# Substitutions in a minibinder against a phage tail assembly chaperone

The target was a phage tail assembly chaperone from Pseudomonas.

Target sequence: MMNYYRDPTTKQVYAYPADGSDDDHISDELIPMSATEVETHLNPAPRPMSAEQLATVERAWRDTTLGSVLWLRERHRDEQDLQLPLSLTGAQFVELLSYLQKLRDWPQSAKFPAEQSRPVAPPWIAEQRL

Starting binder sequence: SIKLKGVKGKVILSVVFIDKSGNSFAVPKKGRDPEEMAERMKKTVRELDAELDISRFIVYVYVFDEDGSLADSSSRELKTAEEVLEYIDELVQ

Folding the sequences together gives this model.
């Protein structure tokens, strides 16, 4: 358990053991923080992101997500070219291509960058492993 | 890297705890017994990491001469409490 203090000049927060074991090292300039000040400092209210920050996060999500599933298209193409048994059904491959296109188009969507409006992956994608 | 074994002057060992929101606080320890200070700091790091959602740590070390002049200093940013504990152990070996 700790007691918290603020430097009034720098605003830096310091913590010392509540049992008093380091109390002789607490600078006289430090101001004890109230329980409310401590709670606010340790548990601040969430800040809303700006529109630019949200767009940056959503483009990064799209790039990462696209890269994470692109191997499925590449595997299907290789299997076709080598005349191997196909890992995806024809219907699954059409769903994959549609999903890839929705991912590419996500930044141009009217609902971008709303996270809840992200393109939804076909549910069978989560079962693919390699 | 900085070593505290055999140091004759004052040492300041301070850990800055930084949460996911970027808020921080520093826990400084001062004294002339680096091994004792290291054990107390490790206890504090374990306790605060268990109580708070800490995302990263910065460990500051300042070593002073017997005359009070700053002889050496270092800082190291670490991501986990385990890394902090290991670094503190390294400092006093």
């Amino acid at each position: 358990m700790m007691n918290y203090y603020r430097d009034p000049t720098t605003k830096q927060v310091y913590a010392y053991p509540a049992d008093g074991s380091d109390d002789d090292h607490i600078s006289d300039e430090l101001i004890p923080m109230s329980a409310t000040e401590v709670e606010t400092h340790l548990n601040p209210a969430p800040r809303p992101m700006s529109a630019e920050q949200l767009a940056t996060v959503e483009r990064a999500w799209r790039d990462t997500t696209l890269g994470s599933v692109l191997w499925l298209r590449e595997r299907h193409r290789d299997e076709q070219d080598l005349q191997l048994p196909l890992s995806l059904t024809g219907a699954q491959f059409v769903e994959l291509l549609s999903y890839l296109q929705k991912l590419r188009d996500w930044p141009q969507s009217a609902k971008f960058p709303a996270e809840q409006s992200r393109p939804v992956a076909p549910p069978w994608i989560a079962e693919q492993r390699l | 890297s900085i070593k505290l074994k055999g140091v004759k002057g004052k040492v300041i060992l301070s850990v800055v705890f930084i949460d996911k929101s970027g808020n921080s606080f520093a826990v400084p320890k001062k004294g002339r017994d680096p091994e004792e200070m290291a054990e107390r700091m490790k206890k504090t790091v374990r306790e605060l990491d268990a109580e708070l959602d800490i995302s990263r740590f910065i460990v500051y070390v300042y070593v002073f001469d017997e005359d009070g002049s700053l002889a050496d200093s270092s800082s190291r940013e670490l991501k986990t409490a385990e890394e902090v504990l290991e670094y503190i152990d390294e400092l006093v070996q």

Nothing here was measured; every structure and every effect on binding was predicted.

## The binder's first helix and a loop

The first design changed T to D at position 44, where the threonine had rested against target M2. On this prediction, the substitution would make binding weaker than in the reference, meaning the best design so far, here the starting binder. The aspartate lost M2 and sat near target D22, probably causing charge repulsion. Binder R40 also lost its hydrogen bond to target S21.

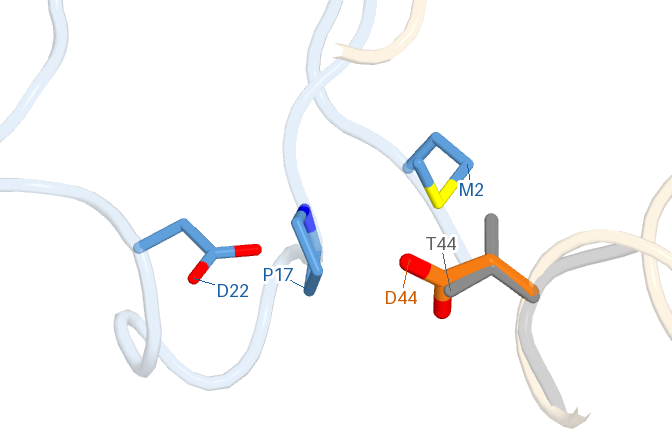
T to D at position 44, with the old side chain gray, the new one orange, and target M2, P17 and D22 blue. Each close-up shows one of several predicted models, with close polar atoms joined by dashes; the text goes by what most predictions agree on, which may be fewer bonds.

Next came L to P at position 52, a loop residue that had touched target L42. The mutant was predicted to bind less avidly than the reference. Proline made no lasting target contact, and a new hydrogen bond between binder S24 and target Q12 apparently could not repay the lost hydrophobic packing.

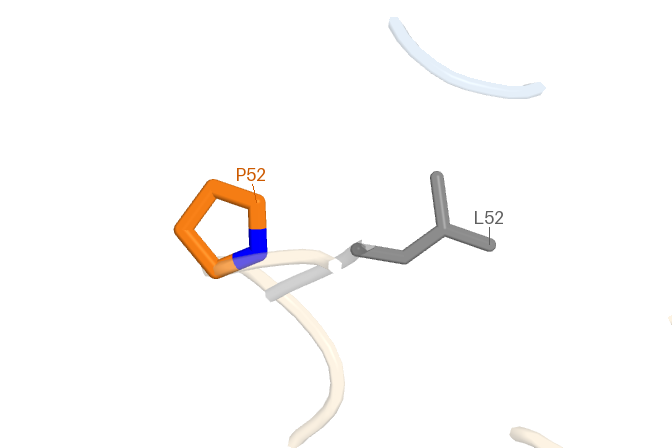
L to P at position 52, with no target residue near enough to draw.

A to I at position 26 was combined with T to D at position 44. The alanine, on the second strand, had touched target Y14 and formed backbone hydrogen bonds with target V13 and A15; the threonine had touched target M2. Checked in silico, the pair looked like a downgrade. Isoleucine kept the alanine's contacts and added target Q12, but the binder shifted and the aspartate again approached target D22. That repulsion may have been enough, leaving the isoleucine's own effect unknown.

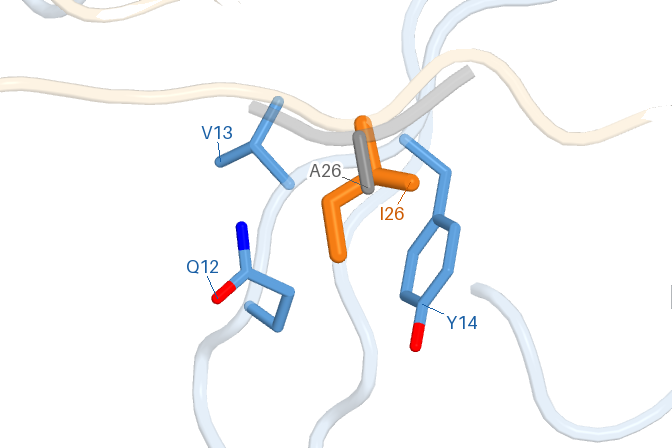
A to I at position 26, beside target Q12, V13 and Y14.

L to F at position 52 enlarged the side chain that had met target L42. Edited this way, the binder was expected to bind less strongly. Phenylalanine still reached L42, while binder N23 moved its packing from target H41 to P44. Hydrophobic character alone seemed insufficient here, and leucine's shape may have fitted better.

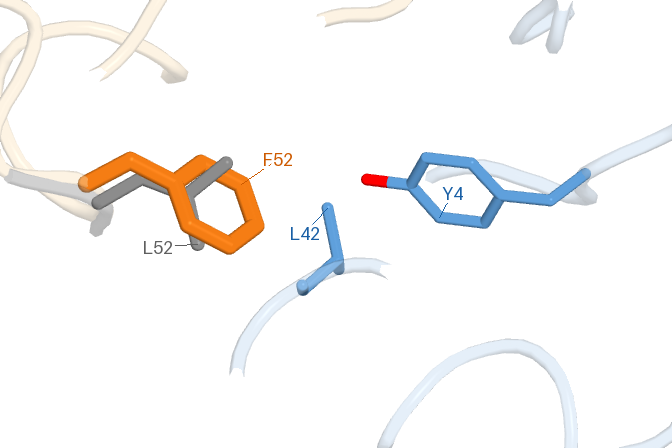
L to F at position 52, beside target Y4 and L42.

## The strand that pairs with the target

P to T at position 28 replaced a proline that had lain against target Y14 and Y16. On this prediction, the substitution would make binding much weaker. No reliable bound arrangement emerged, so new contacts could not be read. Proline rings often stack well on aromatic rings and also stiffen the backbone, and threonine may have given up both benefits.

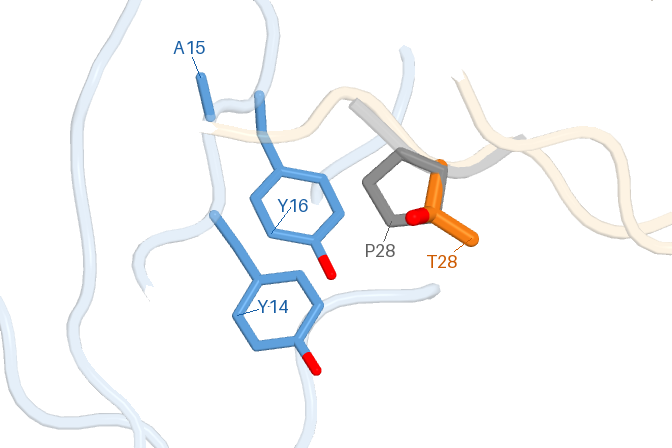
P to T at position 28, with target Y14, A15 and Y16.

Another design joined P to W at position 28 with R to Y at position 40. The proline had met target Y14 and Y16, while the helical arginine had a hydrogen bond to target S21 and a salt bridge to target D22. This mutant was predicted to bind far less avidly than the reference. It could not be placed on the target with confidence. Losing either the proline's fit or the arginine's charge could have been responsible.

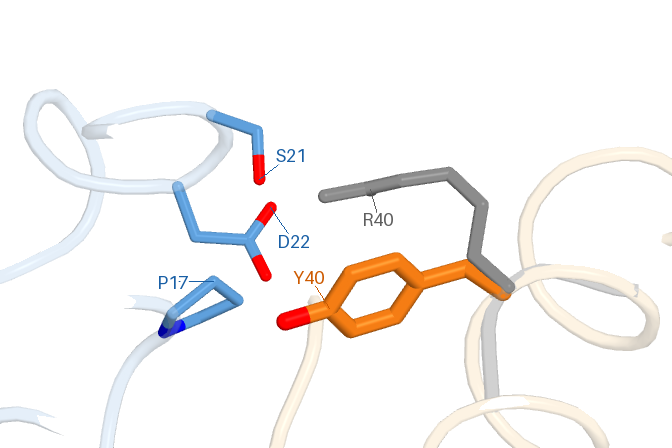
R to Y at position 40, with target P17, S21 and D22.

K to E at position 29 reversed the charge of another salt-bridge partner of target D22. Checked in silico, it looked like a severe downgrade. The modelled complex was too uncertain to interpret, but an attraction had plausibly become a repulsion, much as the acid at binder position 44 had seemed unwelcome near D22.

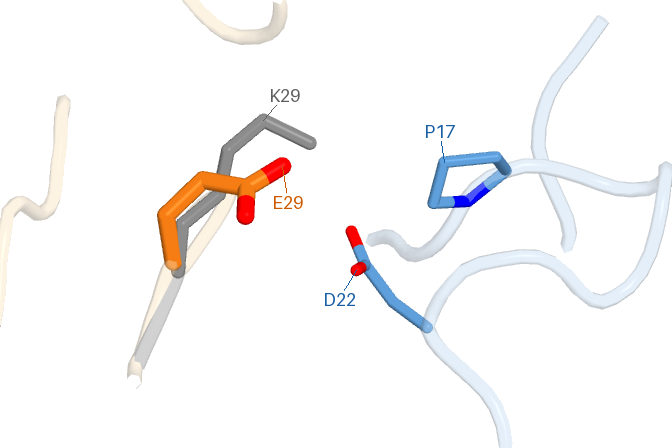
K to E at position 29, with target P17 and D22.

F to M at position 25 removed a ring that had nestled among target Y4, V13, A15 and L42. With this substitution, the binder was expected to bind much less strongly. No dependable binding mode was found. Methionine, though hydrophobic, is slim and flexible, and probably could not cover this patch as a broad ring could.

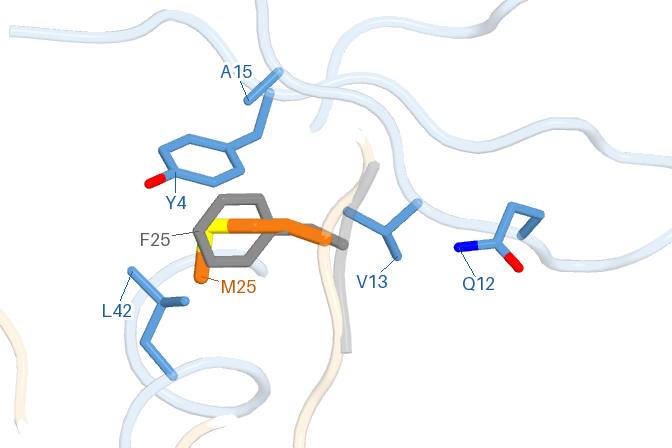
F to M at position 25, with target Y4, V13, A15 and L42.

F to L at position 25 offered a branched side chain to the same target patch. On this prediction, binding would be weaker. Leucine kept target Y4, V13 and A15 and added Y14, but missed L42, and binder L48 came away from target M2. New contacts elsewhere, to target Q12 and H25, did not compensate, suggesting that phenylalanine's reach mattered.

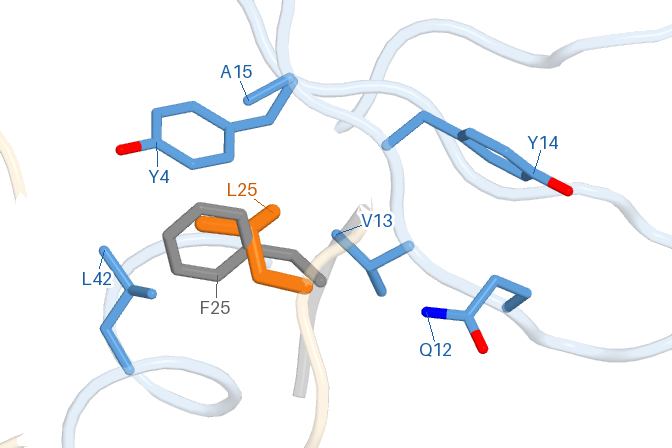
F to L at position 25, with target Y4, V13, Y14, A15 and L42.

A to W at position 26 added bulk where alanine had paired with the target's strand and touched its Y14. The mutant was predicted to bind far less avidly than the reference. Its position on the target was unresolved, so contacts offered no explanation. In this sequence, the large ring may have made strand pairing harder.

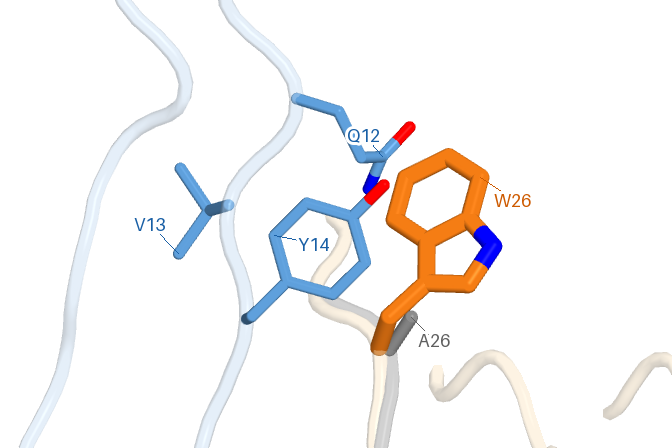
A to W at position 26, with target Q12, V13 and Y14.

F to L at position 25 was then paired with A to T at position 26, altering both the ring on the hydrophobic patch and its strand-pairing neighbour. Checked in silico, this looked like a major downgrade. Threonine preserved the alanine's contacts, but leucine again missed target L42, and binder N23 stopped packing against target H41. The loss exceeded that with leucine alone, so threonine probably added a cost in this pairing.

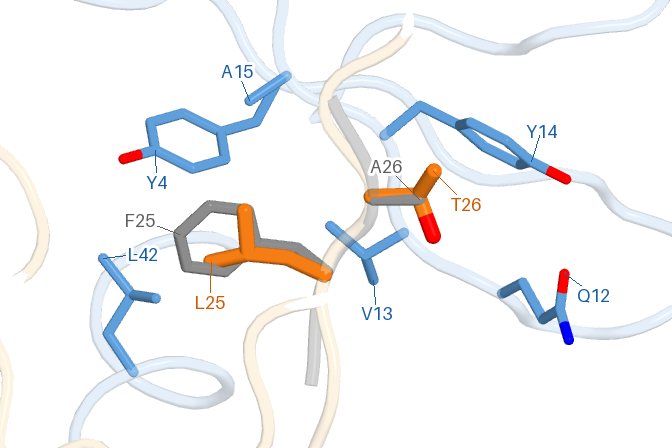
F to L at position 25 and A to T at position 26, with target Y4, V13, Y14, A15 and L42.

S to G at position 24 removed the side chain of a residue whose backbone had hydrogen-bonded to target H41. So edited, the binder was expected to bind less strongly. The bond survived, but the binder shifted on the target. Glycine's flexibility may have loosened the strand.

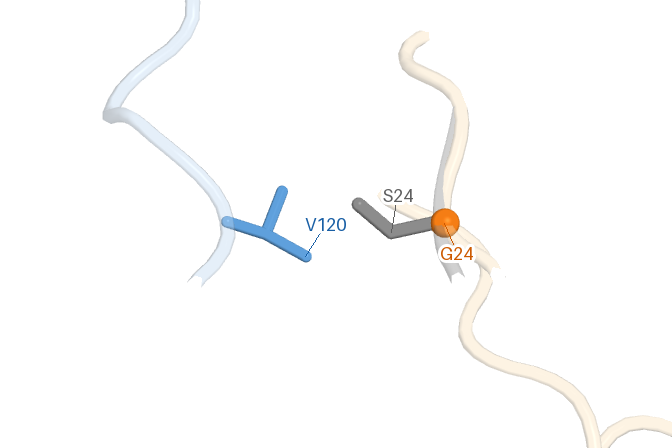
S to G at position 24, with target V120.

## The flanks of the paired strand

The next design combined D to H at position 19 with K to I at position 30. The aspartate, on the first strand, had only grazed target H41, L42 and P44, and the lysine had leaned on target H25. On this prediction, the pair would make binding much stronger, and it became the reference, with both substitutions carried forward.

Binder H19 hydrogen-bonded to the backbone of target L42 and lay against P44. Binder I30 kept the packing on target H25 and added a backbone hydrogen bond to it, although that bond had also appeared with lysine in several poorer designs. A closer fit on either flank could explain the gain, and neither substitution was tested alone.

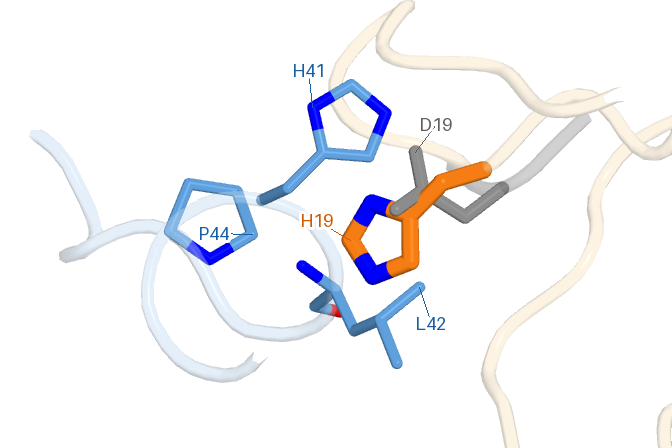
D to H at position 19, beside target H41, L42 and P44.

N to S at position 23 shortened a residue that had touched target H41 and hydrogen-bonded to its backbone. The mutant was predicted to bind far less avidly than the new reference. Serine retained both interactions, so the contacts did not explain the loss.

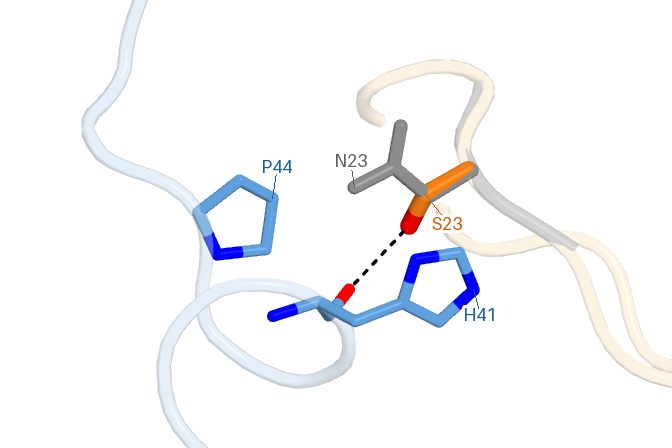
N to S at position 23, beside target H41 and P44.

F to Y at position 25 came with L to N at position 52. Both old residues had touched target L42, and the phenylalanine also Y4, V13 and A15. Checked in silico, the design looked like a steep downgrade. Tyrosine kept the ring's contacts, but asparagine found no stable partner, and binder H19 left target P44. Added polarity around a hydrophobic patch was a likely cause, though the blame could not be divided.

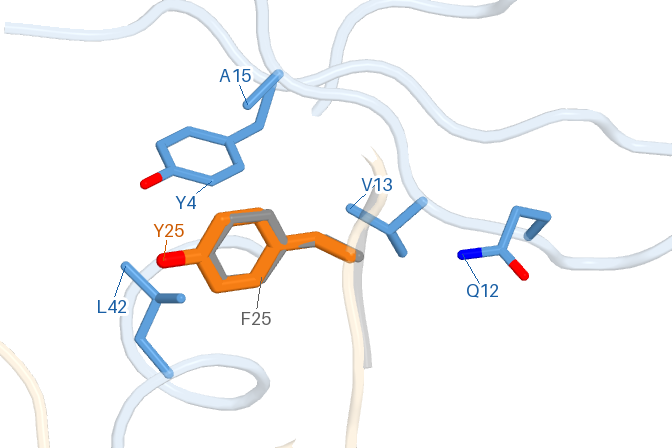
F to Y at position 25, with target Y4, V13, A15 and L42.

N to H at position 23 put a ring in place of the amide that had engaged target H41. With this change, the binder was expected to bind less strongly. Histidine kept the hydrogen bond and packing and also reached target P44, so extra contact did not guarantee improvement. With serine also disfavored, asparagine may simply have had the most suitable geometry.

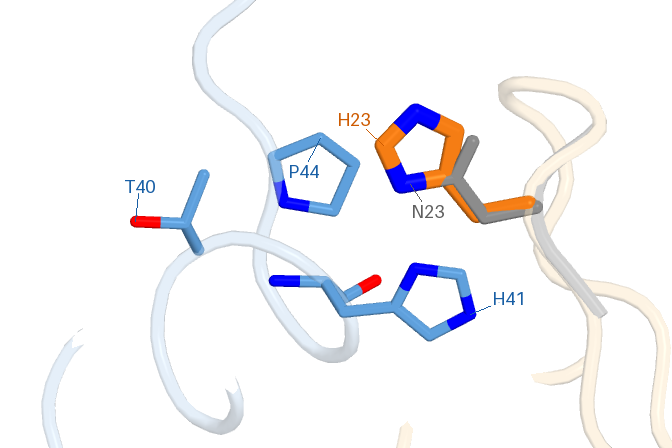
N to H at position 23, beside target T40, H41 and P44.

## The helix and strand side by side

V to L at position 27, on the strand, accompanied L to R at position 48, on the helix. Both old side chains had rested on target M2. On this prediction, binding would be about the same, and the reference was kept. Leucine held M2 and added target A15, while arginine traded M2 for a hydrogen bond to target Y4. The substitutions may each have been neutral, or may have offset one another.

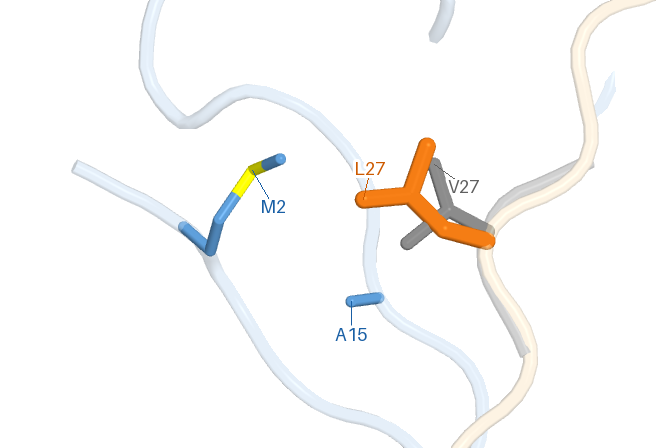
V to L at position 27, beside target M2 and A15.

N to D at position 23 was combined with A to W at position 26. The asparagine had bonded to the backbone of target H41, and the alanine had paired with target V13 and A15 and touched Y14. The mutant was predicted to bind less avidly than the reference. Aspartate still touched H41 but lost the hydrogen bond, plausibly because it lacks the amide's donor. Tryptophan kept the alanine's contacts and added target Q12, so it could be accommodated in this background, though its own effect was not isolated.

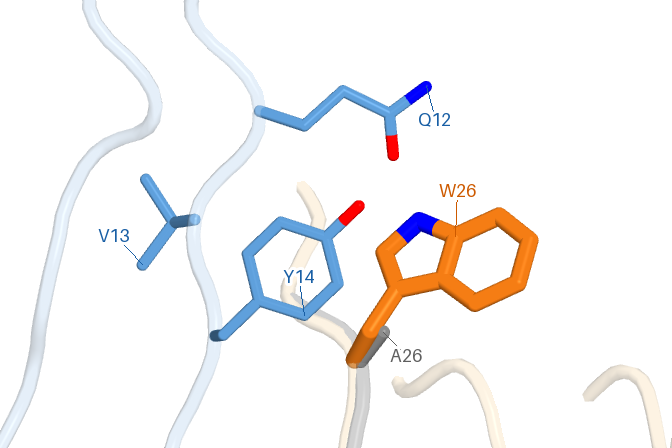
A to W at position 26, beside target Q12, V13 and Y14.

E to K at position 51 reversed the charge of a helical residue that had made no persistent target contact. Checked in silico, it looked like an upgrade, and this design became the reference. Lysine made no persistent contact either, so direct interactions did not account for the gain. Longer-range attraction to acidic target residues, or a better charge balance within the binder, was possible.

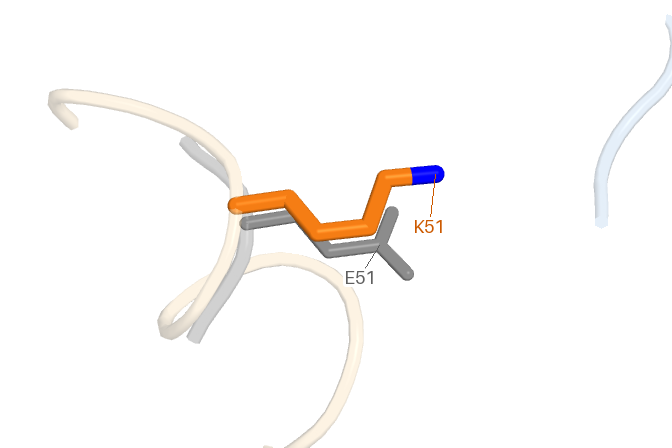
E to K at position 51, with no target residue near enough to draw.

## The interface as a whole

The best design carried D to H at position 19, K to I at position 30 and E to K at position 51. It was predicted to bind far better than the starting binder, with a confidently modelled interface.

Final binder sequence: SIKLKGVKGKVILSVVFIHKSGNSFAVPKIGRDPEEMAERMKKTVRELDAKLDISRFIVYVYVFDEDGSLADSSSRELKTAEEVLEYIDELVQ

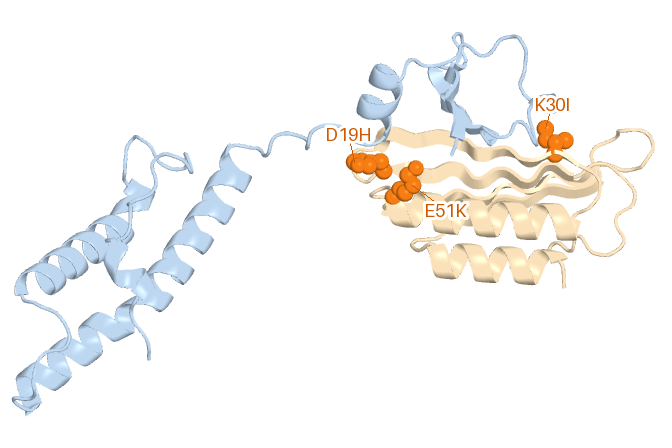
The final complex, with the target pale blue, the binder pale orange and the substituted side chains as orange spheres.

The predictions favored a binder strand paired with target V13 and A15 through a small alanine at position 26. Around it, they preferred phenylalanine at 25 for the hydrophobic patch, proline at 28 against target Y14 and Y16, and leucine at 52 against target L42. Binder K29 and R40 supplied positive charge to target D22, while V27 and L48 covered target M2 and tolerated a joint replacement.

At the edges, the predictions favored binder N23 and S24, histidine at 19 together with isoleucine at 30, and lysine over glutamate at 51. In the final model, binder H19 still lay against target P44, though its hydrogen bond to L42 was no longer seen. The changes to avoid, on this computed evidence, were acids near target D22, glycine at 24, larger residues at 26, and replacements for the binder's N23, F25, P28 or L52.